The binding site on this polyketide cyclase from Alphaproteobacteria mixes several kinds of chemistry in a small space. A helix carries exposed acidic side chains, lysines stand nearby, and beside them lies a cluster of aromatic and aliphatic residues. A nanobody has to accommodate both signs of charge while also fitting a greasy surface.

Nothing here was measured at the bench: the structures and all the changes in binding are a model's predictions. Residues are numbered sequentially along each chain, without an antibody numbering scheme.

Target sequence: MTIKLPKAIEAYFEADRTGSPDAIAATFTENGAVKDKGKTHKGREAIHAWMADEAQQYSYTVEPFLITTENGKTQVTAHAAGDFPGSPIDLRFFFVLASDKVADWRSPYDTVS

Starting nanobody: EVQLVESGGGLVQPGGSLRLSCVGSGRFDRVNAVGWYRQAPGQEPEFLARITSSGRTNYADSVKGRFTISRDLAKSTVYLQMDYLKPEDTAVYYCNAEINRFQPDAWGQGTQVTVSS

Predicted structure:
């Protein structure tokens, strides 16, 4: 059973499967931000650079199965499975959307209270 | 599994230099970034320097111009060259690896640096 995702989030996960820095950056607004591991990468150029530094050492799938939205913030829970250590794992991703694009993306390992 | 071992710490006089080493094992050559942090007693950990898989570097303002991070891919080792050391640089220094966005960072056990007369 496929859950329904906002168009912007669906596009993000589709781009993520390709591993293309250009494709991932294009799913964000012009001034969109990635918050990962205590660091902020703002703007499509910075997001492209962030993804280009990402090591492509594992084969995996990421399948969203739960979405909740509170106070304009969207949390998506996805099942990640592959040949990485600790597989399988459920991960929570945090999105803020604008204009059918991702305005803010926060990794499950960013510092969040 | 990525494992990190720091070495090169010790006692040094003010104005001196040390080079710390972080030797990695496992898929160390495939991590997104490797960096150095330090923590003095009673203080929060402080970011110092970072080198990415593409070779880009970032430095904290507090150490810019005195510390240099570098990488020897053939030896699976990242170095922190520390020059013009001051007593306030006294801390435990930790190597850190940013593996990928799906996994928590890897950390070494730390190496003590003491800057004192």
């Amino acid at each position: 059973m496929t859950i329904k995702l906002p168009k912007a989030i669906e596009a993000y996960f589709e781009a993520d499967r390709t591993g293309s820095p250009d494709a991932i950056a294009a799913t964000f607004t012009e001034n969109g931000a990635v918050k990962d591991k205590g660091k902020t990468h703002k703007g499509r150029e910075a997001i492209h650079a962030w993804m280009a530094d990402e090591a492509q050492q594992y084969s995996y799938t990421v399948e969203p199965f739960l979405i909740t939205t509170e106070n304009g913030k969207t949390q998506v829970t996805a099942h990640a499975a592959g040949d990485f250590p600790g597989s399988p794992i459920d991960l929570r991703f945090f999105f803020v959307l604008a204009s059918d694009k991702v305005a803010d993306w926060r990794s499950p390992y960013d510092t969040v209270s | 599994e990525v494992q990190l071992v720091e070495s090169g710490g010790g006692l040094v006089q003010p104005g001196g230099s040390l080079r710390l080493s972080c030797v990695g094992s496992g898929r160390f050559d495939r991590v997104n970034a490797v960096g150095w942090y330090r923590q003095a007693p009673g203080q929060e950990p402080e970011f110092l320097a970072r080198i990415t898989s593409s070779g880009r570097t970032n430095y904290a303002d507090s150490v810019k111009g005195r510390f240099t991070i570098s990488r020897d891919l053939a030896k699976s080792t990242v170095y922190l060259q520390m020059d013009y050391l001051k007593p306030e640089d006294t801390a435990v220094y930790y190597c850190n690896a940013e593996i990928n966005r799906f996994q928590p960072d890897a950390w070494g056990q730390g190496t003590q640096v003491t800057v004192s007369s």

In the starting design, CDR1 lay along the target's Q57 and Y58, while CDR2 gathered around its D53. From CDR3, R101 formed a salt bridge with the target's D16, and F102 rested among the target's Y60, V62, L91 and F93.

## Variant 1: N32Q and I99L

Combining N32Q in CDR1 with I99L in CDR3 weakened the modelled interaction. N32 had hydrogen-bonded to the target's E54 and the backbone of A55, while I99 only grazed its Q57. Glutamine's extra carbon may have moved the amide out of register, but the variant could not be placed reliably, and neither edit was tested alone.

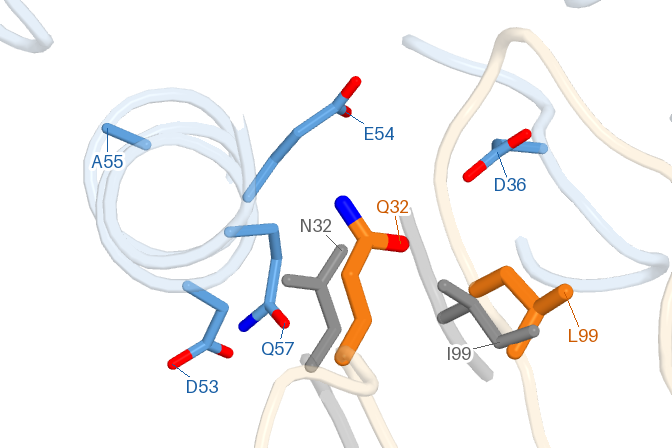
N32Q and I99L near the target's E54, A55 and Q57, with old side chains in gray, new ones in orange and target residues in blue. Here and below, any dashes link polar atoms that lie close in one sampled model; the discussion ignores those that don't recur across predictions.

## Variant 2: R56L and E98W

With R56L in CDR2 and E98W in CDR3, the modelled interaction was weaker than at the start. R56 had formed a salt bridge with the target's D53, and E98 another with its K39. Uncharged replacements could supply neither, a plausible cost, though no dependable structure emerged to confirm it.

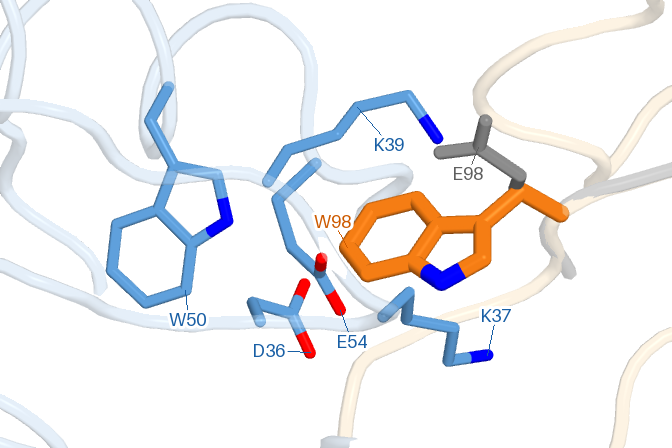
E98W, laid onto the earlier design's pose, near the target's D36, K37 and K39.

## Variant 3: S53R

S53R in CDR2 made the modelled interaction much stronger. Serine had hydrogen-bonded to the backbone of the target's D53. Arginine bonded to the backbone of A52, D53 and E54 and lay against D53 and A55. Carbonyls near the end of a helix often lack partners, and arginine's long reach and broad, hydrogen-donating head probably suited them. This became the best design so far.

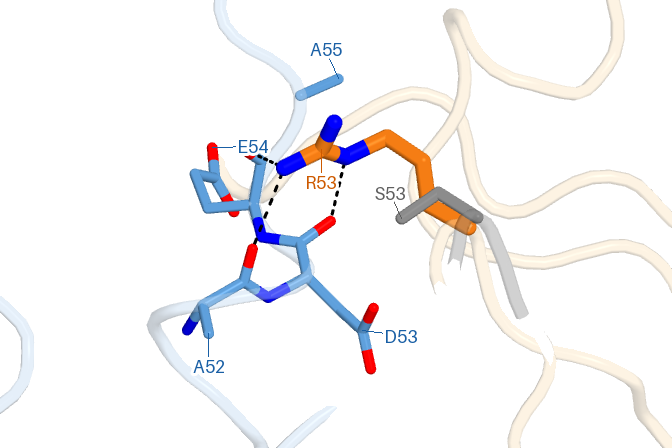
S53R beside the target's A52, D53, E54 and A55.

## Variant 4: N32V and R101K

The modelled interaction weakened when N32V was paired with R101K in CDR3. Valine touched the target's D53 and E54 but could not make asparagine's hydrogen bonds. Lysine kept arginine's links to the target's D16 and Y60, yet lost its salt bridge with E54. The binder's R53 also gave up backbone bonds, so the cost may have been a general thinning of polar contacts along the helix.

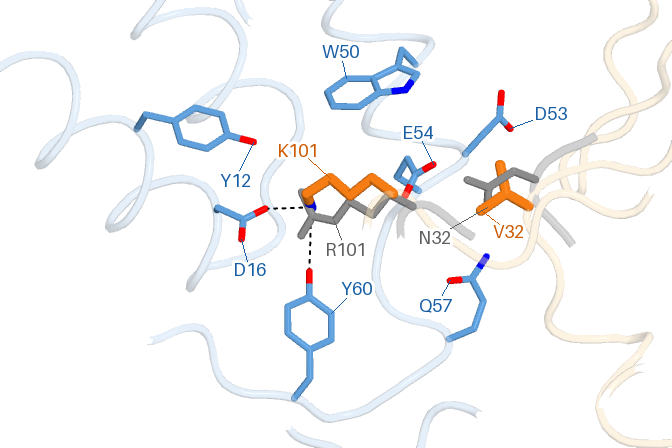
R101K and N32V among the target's D16, W50, D53, E54 and Y60.

## Variant 5: T52S and Q103R

T52S in CDR2 and Q103R in CDR3 left the modelled interaction about the same. Serine preserved threonine's hydrogen bond to the target's D53. Arginine kept the main-chain bond to the target's K37 and added one to the backbone of P85. That gain may have been offset as the binder's R101 lost its bond to Y60 and F102 lost touch with V62. Neither edit was kept.

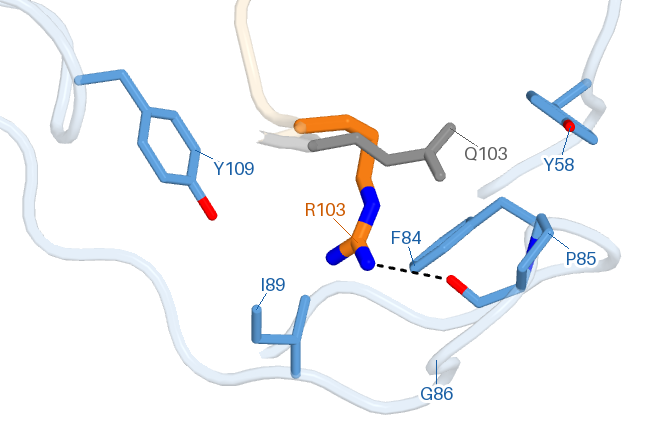
Q103R near the target's Y58, F84, P85 and Y109.

## Variant 6: V31Y and T52R

V31Y in CDR1, together with T52R, sharply weakened the modelled interaction. V31 had only brushed the target's A55, while T52 sat against its D53 and hydrogen-bonded to it. An arginine beside an aspartate looks attractive, but both replacements were much larger and may have crowded the helix. The binding geometry was too uncertain to check this.

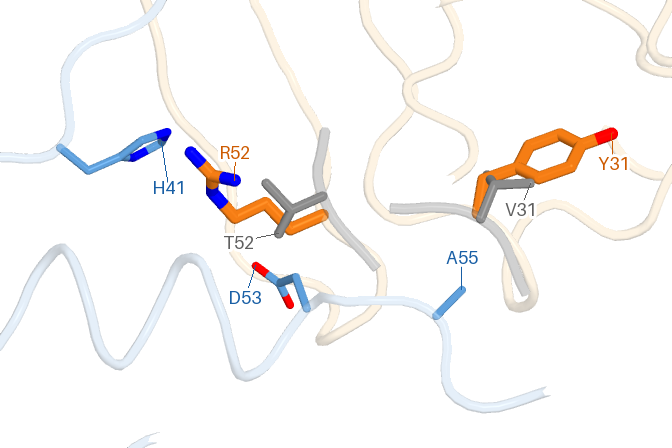
T52R and V31Y near the target's H41, D53 and A55.

## Variant 7: R53K and F102Q

A much weaker modelled interaction followed R53K and F102Q in CDR3. R53 had bonded along the target's helix backbone, and F102 had nestled against its Y60, V62 and L91. Lysine cannot spread hydrogen bonds as widely as arginine, and a polar glutamine is a poor match for a greasy pocket. Either could account for the loss, and the model gave no trustworthy arrangement to tell them apart.

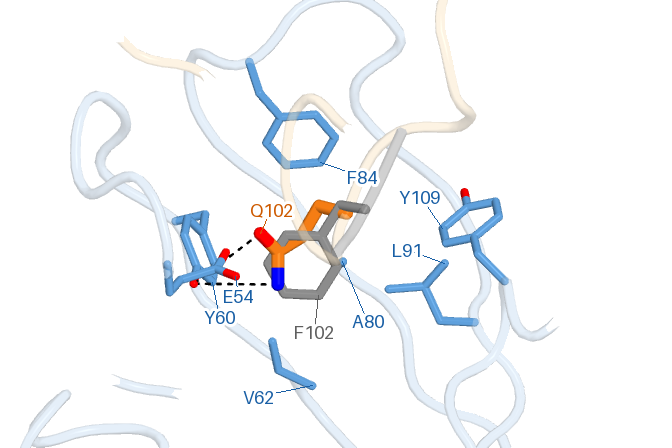
F102Q among the target's Y60, V62, A80, F84 and L91.

## Variant 8: E98M

On its own, E98M left the modelled interaction far weaker, with no reliable placement of the binder. In the best design so far, E98 simply lay against the target's K37, which hardly explains so large a drop. Its negative charge may have helped near the target's K37 and K39, or supported the shape of CDR3.

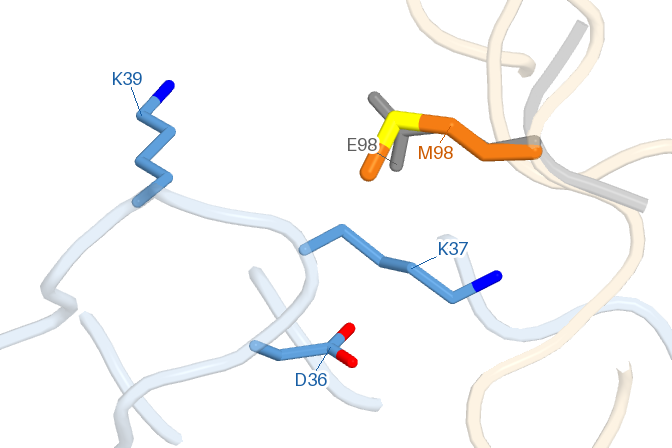
E98M near the target's D36, K37 and K39.

## Variant 9: R30K

R30K in CDR1 made no real difference to the modelled interaction. Both residues hydrogen-bonded to the target's Q57 through their main chain, which probably explains why one basic side chain served as well as the other. R30 stayed.

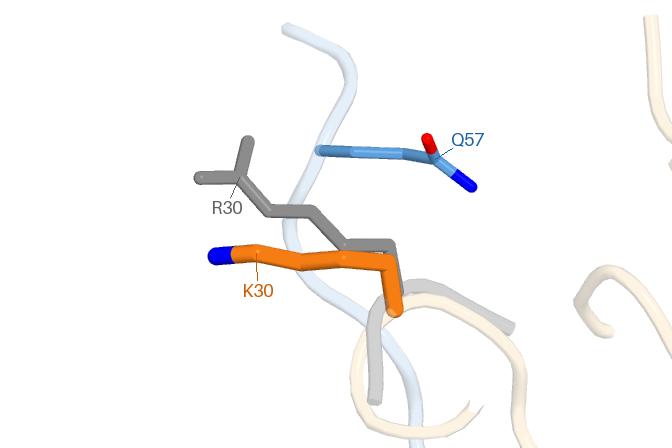
R30K beside the target's Q57.

## Variant 10: S54L and D105K

S54L in CDR2 and D105K in CDR3 strengthened the modelled interaction. Leucine gave up serine's side-chain bond to the target's D53, but kept the main-chain bond and settled against A52 and D53. Lysine lost aspartate's salt bridge with the target's K37, lying against it instead and bringing like charge close to K39.

The binder's I99 also gained contact with the target's Y58. Added nonpolar contact may have outweighed the poorer charge pairing, but neither edit can be credited separately. Both were carried forward.

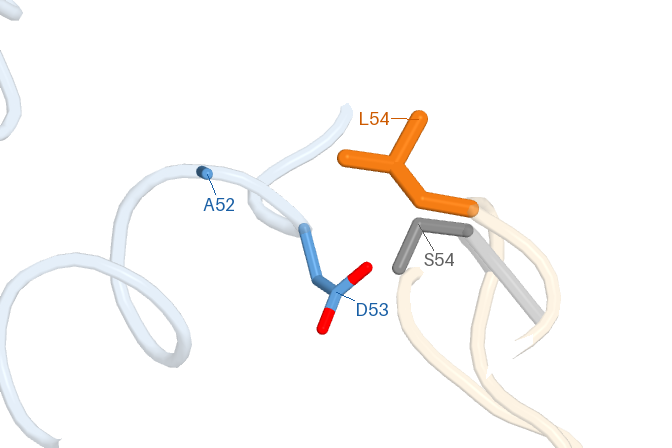
S54L beside the target's A52 and D53.

## Variant 11: L54I and N100I

The modelled interaction became much weaker with L54I and N100I in CDR3. L54 had covered the target's A52 and D53, and N100 had made a main-chain bond to its K37. Isoleucine branches close to the backbone and might have disturbed either loop, though the complex was too poorly defined to show it.

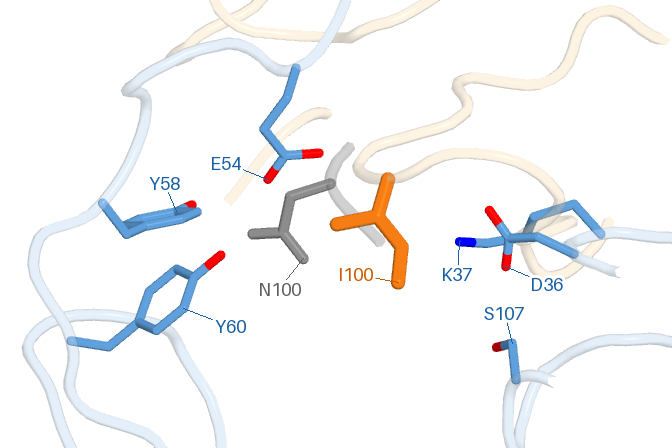
N100I, laid onto the earlier design's pose, near the target's D36, K37, E54 and Y58.

## Variant 12: N32R

N32R alone greatly weakened the modelled interaction. In place of asparagine's hydrogen bonds to the target's E54 and A55, arginine formed salt bridges with D36 and E54 and bonded to the backbone of W50. Elsewhere, the binder's Q103 lost contact with the target's F84. These contacts look mostly favorable and do not explain the result.

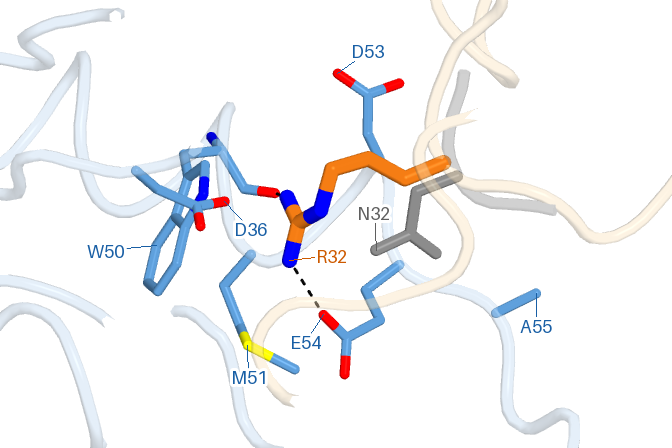
N32R among the target's D36, W50, E54 and A55.

## Variant 13: P104W and K105Q

Two CDR3 edits, P104W and K105Q, brought a steep fall in the strength of the modelled interaction. P104 had rested on the target's Y109, and K105 against its K37. Glutamine removed a positive charge from beside the target's lysines, but tryptophan added bulk and removed proline's backbone constraint. A distorted loop is one possible reason, as no credible bound structure resulted.

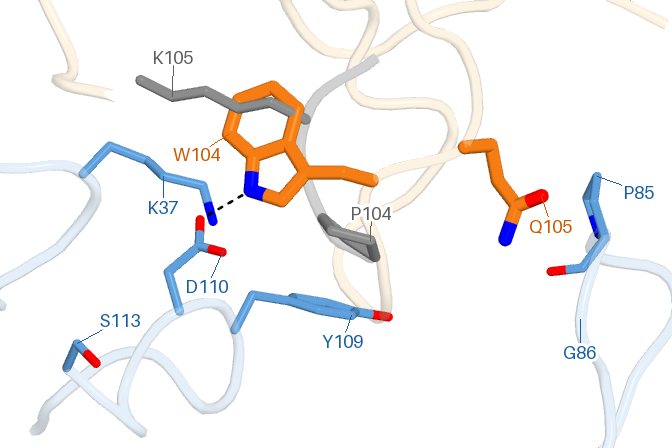
P104W and K105Q near the target's K37, P85 and Y109.

## Variant 14: N32R and Q103S

Paired with Q103S, N32R gave a stronger modelled interaction than the best design so far. Arginine again traded asparagine's hydrogen bonds for salt bridges with the target's D36 and E54, now lying against D53 and E54 and close to the like charge of K37. Serine lost glutamine's contact with the target's Y58 and F84, kept the main-chain bond to K37, and bonded to the backbone of P85. The binder's R27 gained a salt bridge with the target's D83.

Only Q103S separated this variant from variant 12, so it made the difference when R32 was present, perhaps by letting the loops settle differently. Its value without R32 was not tested. Both edits were kept.

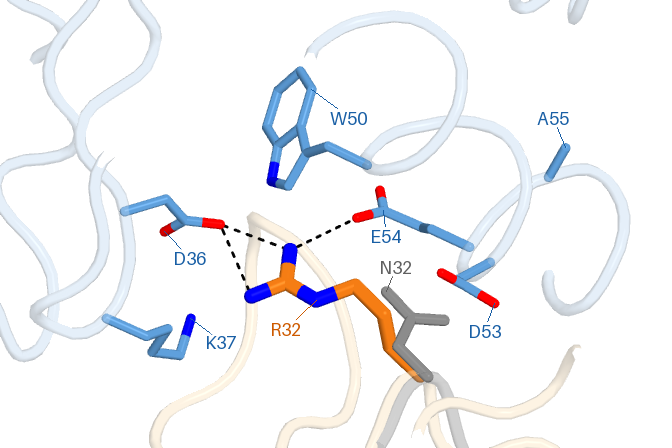
N32R among the target's D36, K37, D53 and E54.

## Variant 15: S103D

S103D weakened the modelled interaction by a wide margin and left the binder's position uncertain. Serine had bonded to the target's K37 and to the backbone of P85. Serine, glutamine and arginine can all donate a hydrogen bond to a carbonyl, whereas charged aspartate cannot. A carboxylate facing that backbone was probably unfavorable despite the nearby lysine.

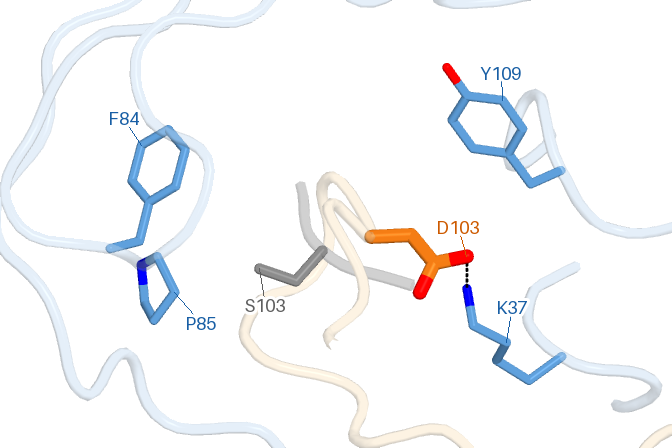
S103D near the target's K37, F84, P85 and Y109.

## Variant 16: R53S and L54T

Under R53S and L54T, the modelled interaction was far weaker. Serine kept a bond to the backbone of the target's D53 but lost arginine's reach to A52 and Q57. Threonine hydrogen-bonded to D53 but lacked leucine's contact with A52. The loss fits the earlier gain from S53R, although L54T may have contributed too.

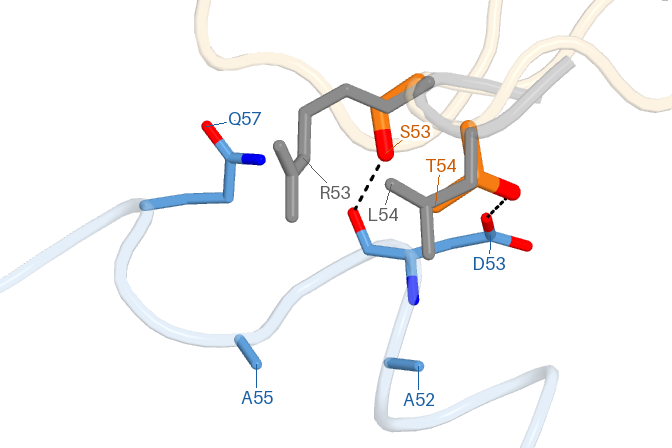
R53S and L54T beside the target's A52, D53, A55 and Q57.

## Variant 17: D29P and R101K

D29P in CDR1 and R101K made the modelled interaction much weaker, and the model could not settle on a binding mode. D29 had made only glancing contact with the target's Q57. R101 had hydrogen-bonded to the target's Y12 and Y60, formed salt bridges with D16 and E54, and lain against W50, M51 and W105. Lysine probably could not serve all those partners, though proline may also have bent CDR1.

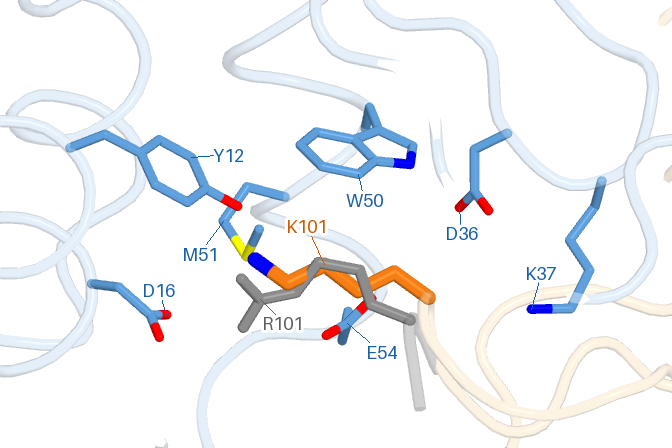
R101K, laid onto the earlier design's pose, among the target's Y12, D16, W50 and E54.

## What this target wants

The best design overall was variant 14, carrying N32R, S53R, S54L, Q103S and D105K. Its modelled interaction was far stronger than the starting design's, and its interface was predicted with confidence.

Final nanobody: EVQLVESGGGLVQPGGSLRLSCVGSGRFDRVRAVGWYRQAPGQEPEFLARITRLGRTNYADSVKGRFTISRDLAKSTVYLQMDYLKPEDTAVYYCNAEINRFSPKAWGQGTQVTVSS

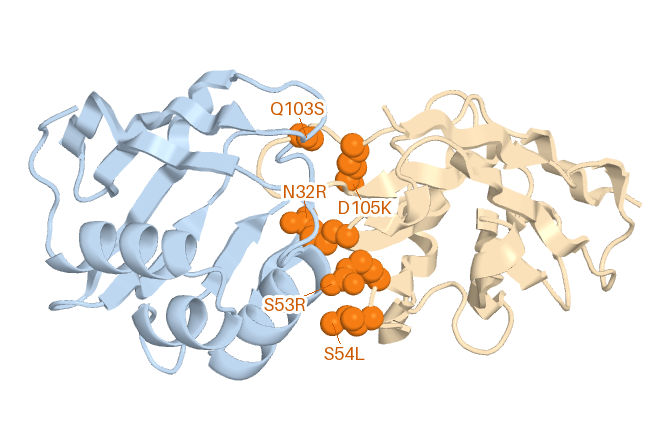
The whole final complex, with the target in pale blue, the binder in pale orange and the side chains that differ from the start as orange spheres.

The predictions favor a CDR3 that matches both the polar and the greasy parts of the site. At binder position 101, that means arginine between the target's D16 and E54. At 102, it means an aromatic ring among the target's Y60, V62, A80, F84, L91 and F93. Replacements at both were only tried alongside other edits, so their importance is inferred largely from their contacts.

Along the target's helix, the clearest preference is arginine at binder position 53, reaching the backbone of A52 and D53. Next to it, the predictions favor a small hydroxyl side chain at 52 and leucine at 54, the latter gained together with lysine at 105. Arginine at 32, bridging the target's D36 and E54, was favored with serine at 103 and strongly disfavored with glutamine there. Glutamate at 98 is worth keeping, as are the main-chain bonds from 100 and 103 to the target's K37.

The predictions argue most directly against methionine at 98 and aspartate at 103. Paired edits also suggest caution with lysine at 53 or 101 and with added bulk at 31, 52 or 104. Charge matching alone was an unreliable guide: one improved design gave up a salt bridge, while a much weaker one gained new ones.